# Minibinder variants against a bacterial PadR family regulator

The target was a bacterial PadR family transcriptional regulator.

Target sequence: MAILSSDVLRGHVEAIILNSLSDGKKYGYEIRGFIESKSKGLYKPNEQSVYSALHRMEGCGYIKGNWGDERMGATRKYYEMTEEGKAMLENKRTEWEAAKMVIDALLSRD

Starting minibinder sequence: GDEEIRAFLFDFRQEVAEAGFELVRRNPGISQDELAAAKNALLKERLRKMLRVHGKTVSDAELDDLVARGRRDPEDMDRAVLAILQ

All structures and binding outcomes here were predicted by computer, not measured.

## Helix 1 and its neighbours

The paired F10L/R13V substitutions sharply reduced predicted affinity relative to the starting binder, which remained the working design. In binder helix 1, F10 had nestled among target G28, Y29, R32, E47 and Y51, while R13 formed a salt bridge with target E47. The variant could not be placed reliably on the target. Losing both an aromatic ring and a charge pair was a plausible cause, though their effects could not be separated.

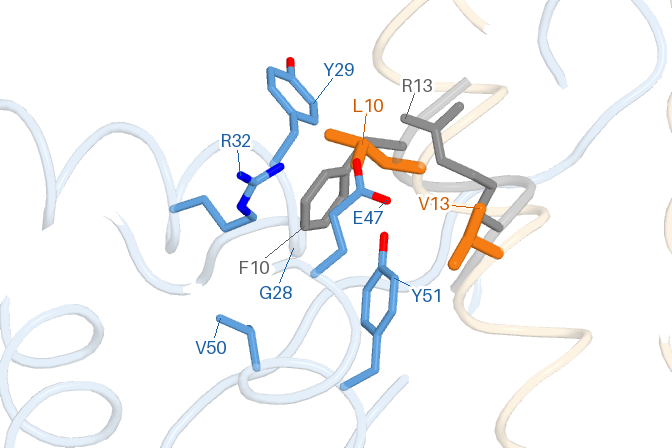
F10L/R13V near target Y29, R32, E47 and Y51, with old side chains gray, new ones orange and target residues blue. Dashes in these pictures mark polar contacts in a single prediction; a bond that most other predictions lack is treated as absent in the text.

With F8G/Q14F/M50L, the binder was predicted to bind about as tightly, and the variant was set aside. Binder F8 had lain against target loop residues R71, M72 and R76, whereas glycine only grazed M72. Binder F14 traded a hydrogen bond to target Y79 for packing against Y79 and L54, and L50 in helix 2 still met target M72. Losses and gains may have cancelled.

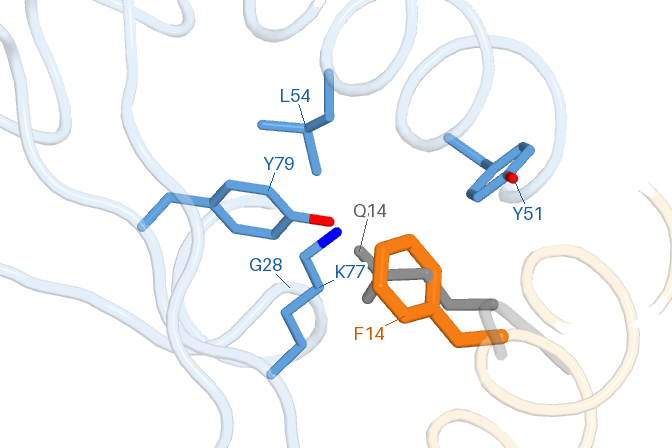
Q14F beside target Y51, L54 and Y79.

Consider E3D/E18K, which hurt predicted binding. Binder D3 kept the hydrogen bond to target Y29. Binder E18 had paired with target K77 while sitting near the like-charged E58, and lysine reversed that arrangement. Either charge thus met both attraction and repulsion, and the contacts did not clearly explain the decline.

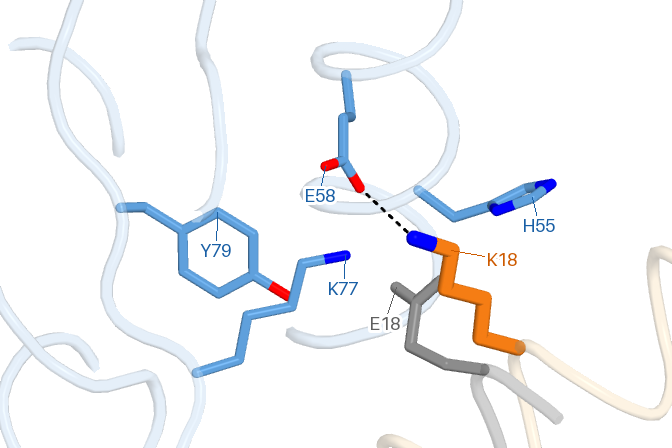
E18K near target E58 and K77.

With K49Q included, the binder was expected to track the working design closely, and the substitution was not kept. In helix 2, K49 had hydrogen-bonded to the backbone of target G73, while glutamine made no lasting contact. That bond apparently contributed little.

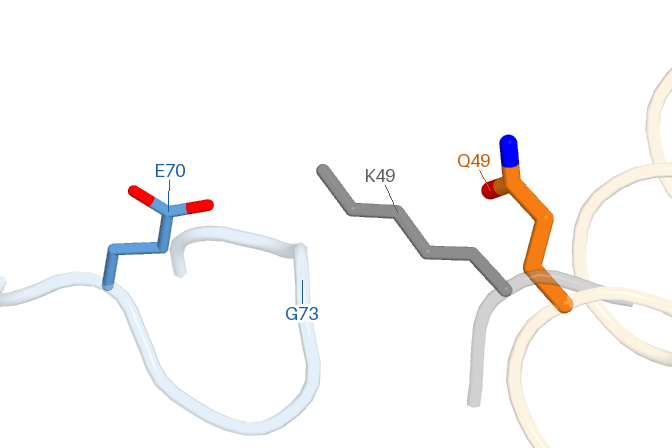
K49Q near target E70 and G73.

## The face against target E47, Y51 and H55

Benchmarked against the working design, the F21S variant ranked about equally for predicted binding and was not adopted. Binder F21, far along helix 1, had rested against target H55, whereas serine hydrogen-bonded to target Y51. Binder F10 and R13 lost their contacts with that tyrosine, suggesting some freedom in how it was engaged.

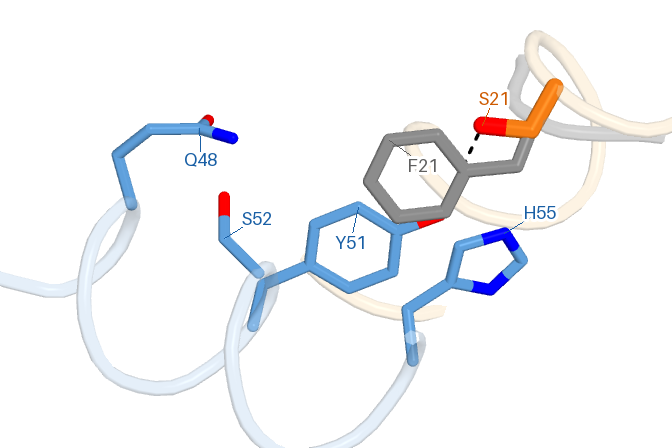
F21S beside target Y51 and H55.

The F10M substitution reduced predicted affinity. Methionine reached the same target residues as phenylalanine, although binder A17 lost contact with target Y51. A rigid, flat ring probably filled this site better than a flexible chain: having the same neighbours does not guarantee the same fit.

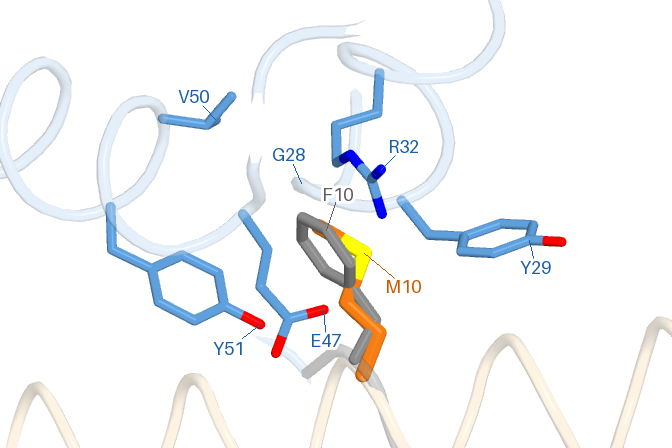
F10M among target G28, Y29, R32, E47 and Y51.

With R13Y, the modelled binder appeared to bind far less tightly. Tyrosine still touched target E47 but could not replace the salt bridge, and the contact with target Y51 disappeared. Binder D78 also ended up near target E47. That acidic residue seemed to need a positive partner at binder position 13.

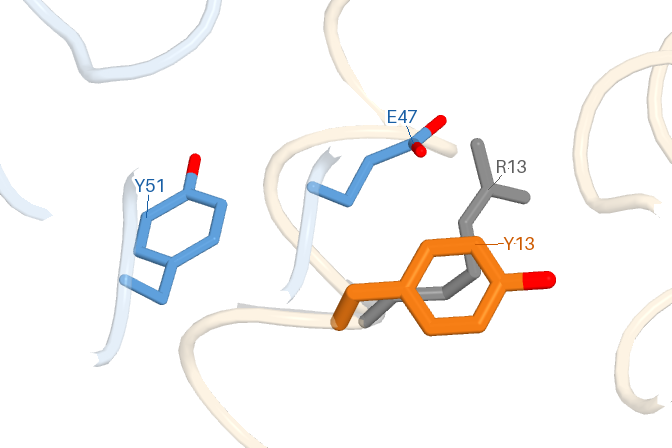
R13Y beside target E47 and Y51.

Next came E4F/F21Q, which badly hurt predicted binding. Binder E4 had formed a salt bridge with target R71, and F21 had met target H55. No dependable binding arrangement emerged for the variant. Because serine had been tolerated at position 21, E4F was the likelier cause, but neither substitution was tested alone.

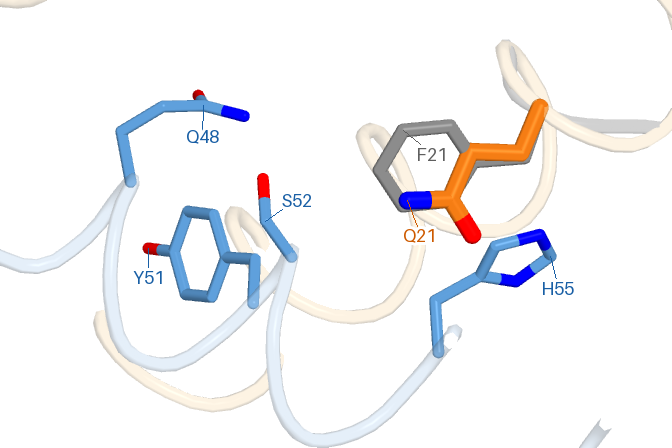
F21Q near target Y51 and H55, with the variant overlaid on the working design's pose.

## Between target Y29 and the R71–R76 loop

Carrying F8M/F10M, the binder was expected to fall far short of the working design. Both helix 1 rings were gone, one from the target loop and one from the site beside target Y29, and the binder's placement became uncertain. The drop exceeded that of F10M alone, suggesting that F8M added harm in this background.

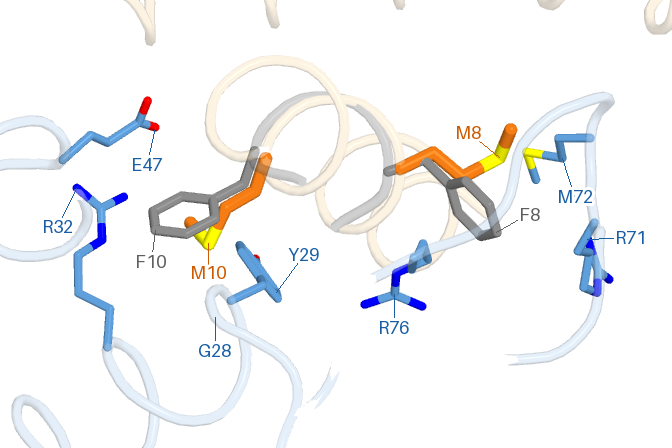
F8M/F10M overlaid on the working design's pose, near target Y29, E47, M72 and R76.

Compared with the working design, the F8I/D11W variant ranked far lower for predicted binding. Binder D11 had hydrogen-bonded to the backbone of target Y29 and formed a salt bridge with target R76. Bulky, uncharged tryptophan is ill suited to either role, although the lack of a credible complex and the accompanying F8I left this an inference.

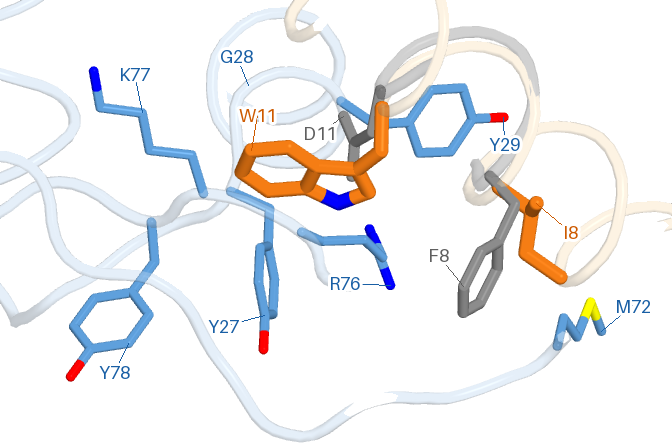
F8I/D11W overlaid on the working design's pose, near target Y29, M72 and R76.

The F8W/F10H/D11Q substitutions lowered predicted affinity. The binder settled in a different orientation, where none of the new residues held a consistent target contact. Disturbing the ring at binder position 10 and the charge at 11, while enlarging position 8, probably undid the original fit.

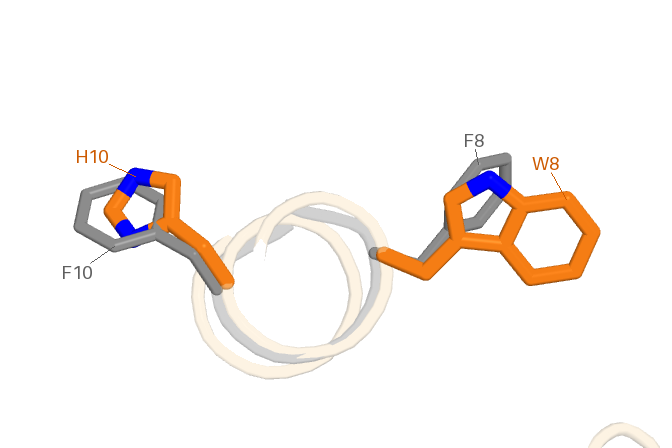
F8W and F10H, with the earlier binder overlaid on the new pose and no target residue close enough to draw.

With F8A/K49R/E75D, the binder was predicted to bind more tightly, and this variant became the working design. Binder A8 retained contact with target M72, and F12 gained one with target G73. Binder R49 only brushed target G73, while D75 in helix 4 gave up the salt bridge to target K44. These mostly lighter contacts did not readily explain the gain, and no single substitution could be credited.

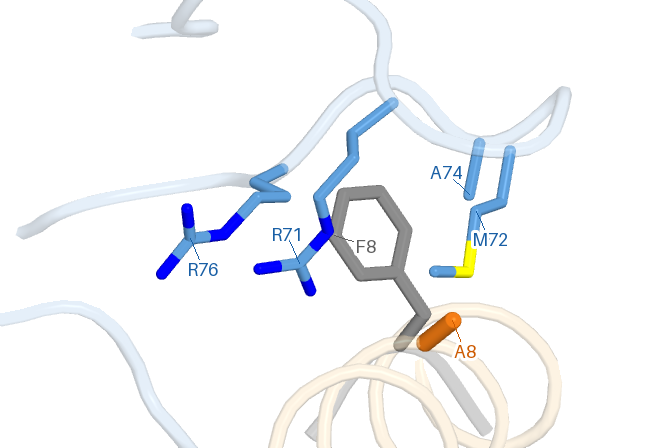
F8A beside target R71, M72, A74 and R76.

## The middle of helix 1

Take E3P/F12Q/E18S, which weakened predicted binding relative to the new working design. Binder P3 lost the hydrogen bond to target Y29, and Q12 kept target A74 but not G73. Binder S18 touched target W67, escaping the repulsion from target E58 but surrendering the salt bridge to K77. Any of these losses could have mattered.

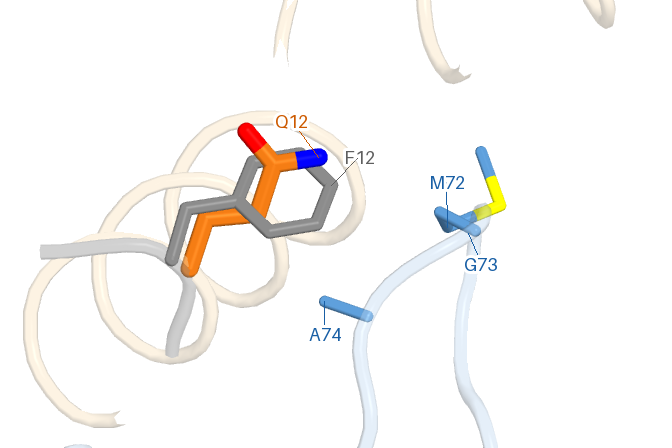
F12Q near target M72, G73 and A74.

With Q14V/P74Y included, the binder was expected to underperform the working design. Binder Q14 had made hydrogen bonds with target Y51 and Y79, whereas valine merely leaned against target Y51 and K77. In helix 4, binder position 74 touched target E47 before and after, so the lost hydrogen bonds offered the more evident, though unproven, explanation.

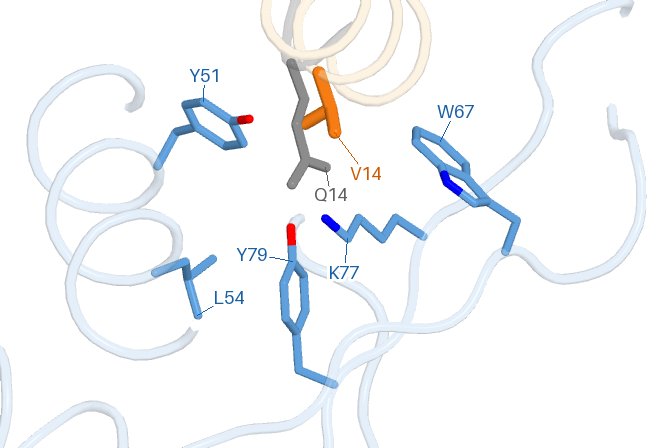
Q14V among target Y51, K77 and Y79.

Set against the working design, the F12L/Q14I variant ranked lower for predicted binding. Binder L12 no longer held target G73 or A74, and I14 met target Y51 without the former hydrogen bonds. Phenylalanine at position 14 had also lacked the bond to target Y79, but still touched that ring in a neutral variant. Valine and isoleucine may simply have lacked the reach.

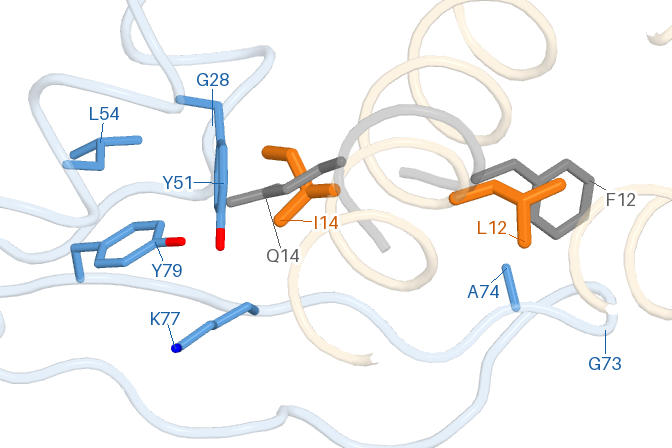
F12L/Q14I near target Y51, G73, A74 and Y79.

The F12I substitution enhanced predicted affinity and was carried into the working design. Isoleucine kept contact with target A74 but not G73, and binder I5 lost target M72. With no contact gained, the reason was unclear, though this compact, branched hydrophobic side chain may have fitted the loop better.

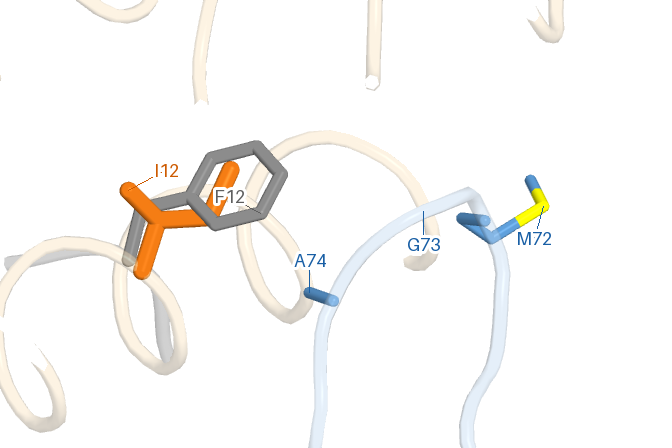
F12I beside target M72, G73 and A74.

## Target M72–A74 and E47

With A8L/M50F, the modelled binder appeared to bind more tightly, and both substitutions joined the working design. Binder A8 and M50 had by then only skimmed the target loop. L8 now pressed against target M72 and A74, F50 against target G73, and binder H54 gained a hydrogen bond to the backbone of target M72. Together, the larger hydrophobic side chains probably held the loop more snugly between helices 1 and 2.

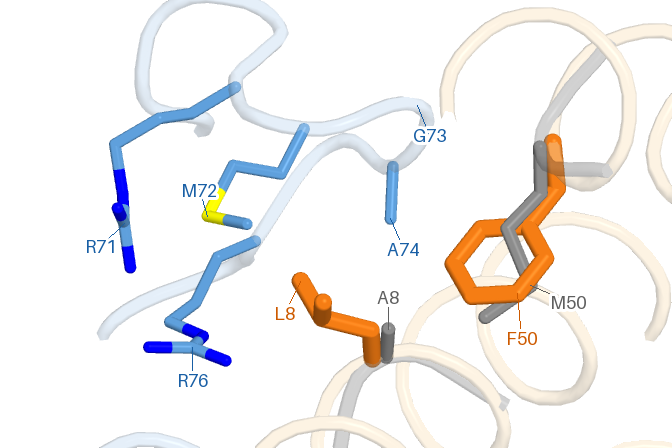
A8L/M50F around target M72, G73 and A74.

Consider R13K, which left predicted binding essentially unchanged and was not kept. Lysine preserved the salt bridge to target E47 and the contact with target Y51. Alongside R13Y, this suggested that positive charge mattered more here than arginine's particular shape.

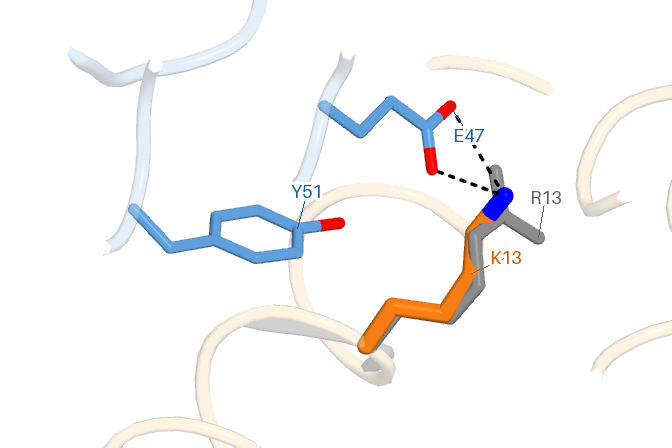
R13K beside target E47 and Y51.

## The interface as a whole

The best design carried F8L/F12I/K49R/M50F/E75D and ranked far above the starting binder for predicted binding.

Final sequence: GDEEIRALLFDIRQEVAEAGFELVRRNPGISQDELAAAKNALLKERLRRFLRVHGKTVSDAELDDLVARGRRDPDDMDRAVLAILQ

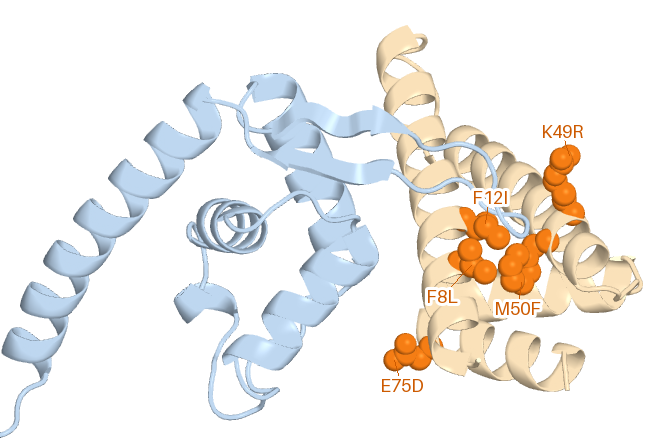
The final complex, with the target pale blue, the binder pale orange and side chains that differ from the start as orange spheres.

The predictions favored a binder whose helix 1 carried most of the interface: phenylalanine at position 10 for the site around target Y29 and Y51, and arginine or lysine at 13 for target E47. Less directly, combined substitutions supported aspartate at 11 for target R76, and a residue at 14, such as glutamine, long enough to reach target Y79.

Against the target's M72–A74 loop, they favored hydrophobic side chains: isoleucine at binder position 12, and leucine at 8 together with phenylalanine at 50. Binder positions 21 and 49 were more forgiving, accepting serine and glutamine respectively. The predictions argued against replacing binder F10 or removing the charge at 13 and, more tentatively, against short branched residues at 14 or giving up the acids at 4, 11 and 18.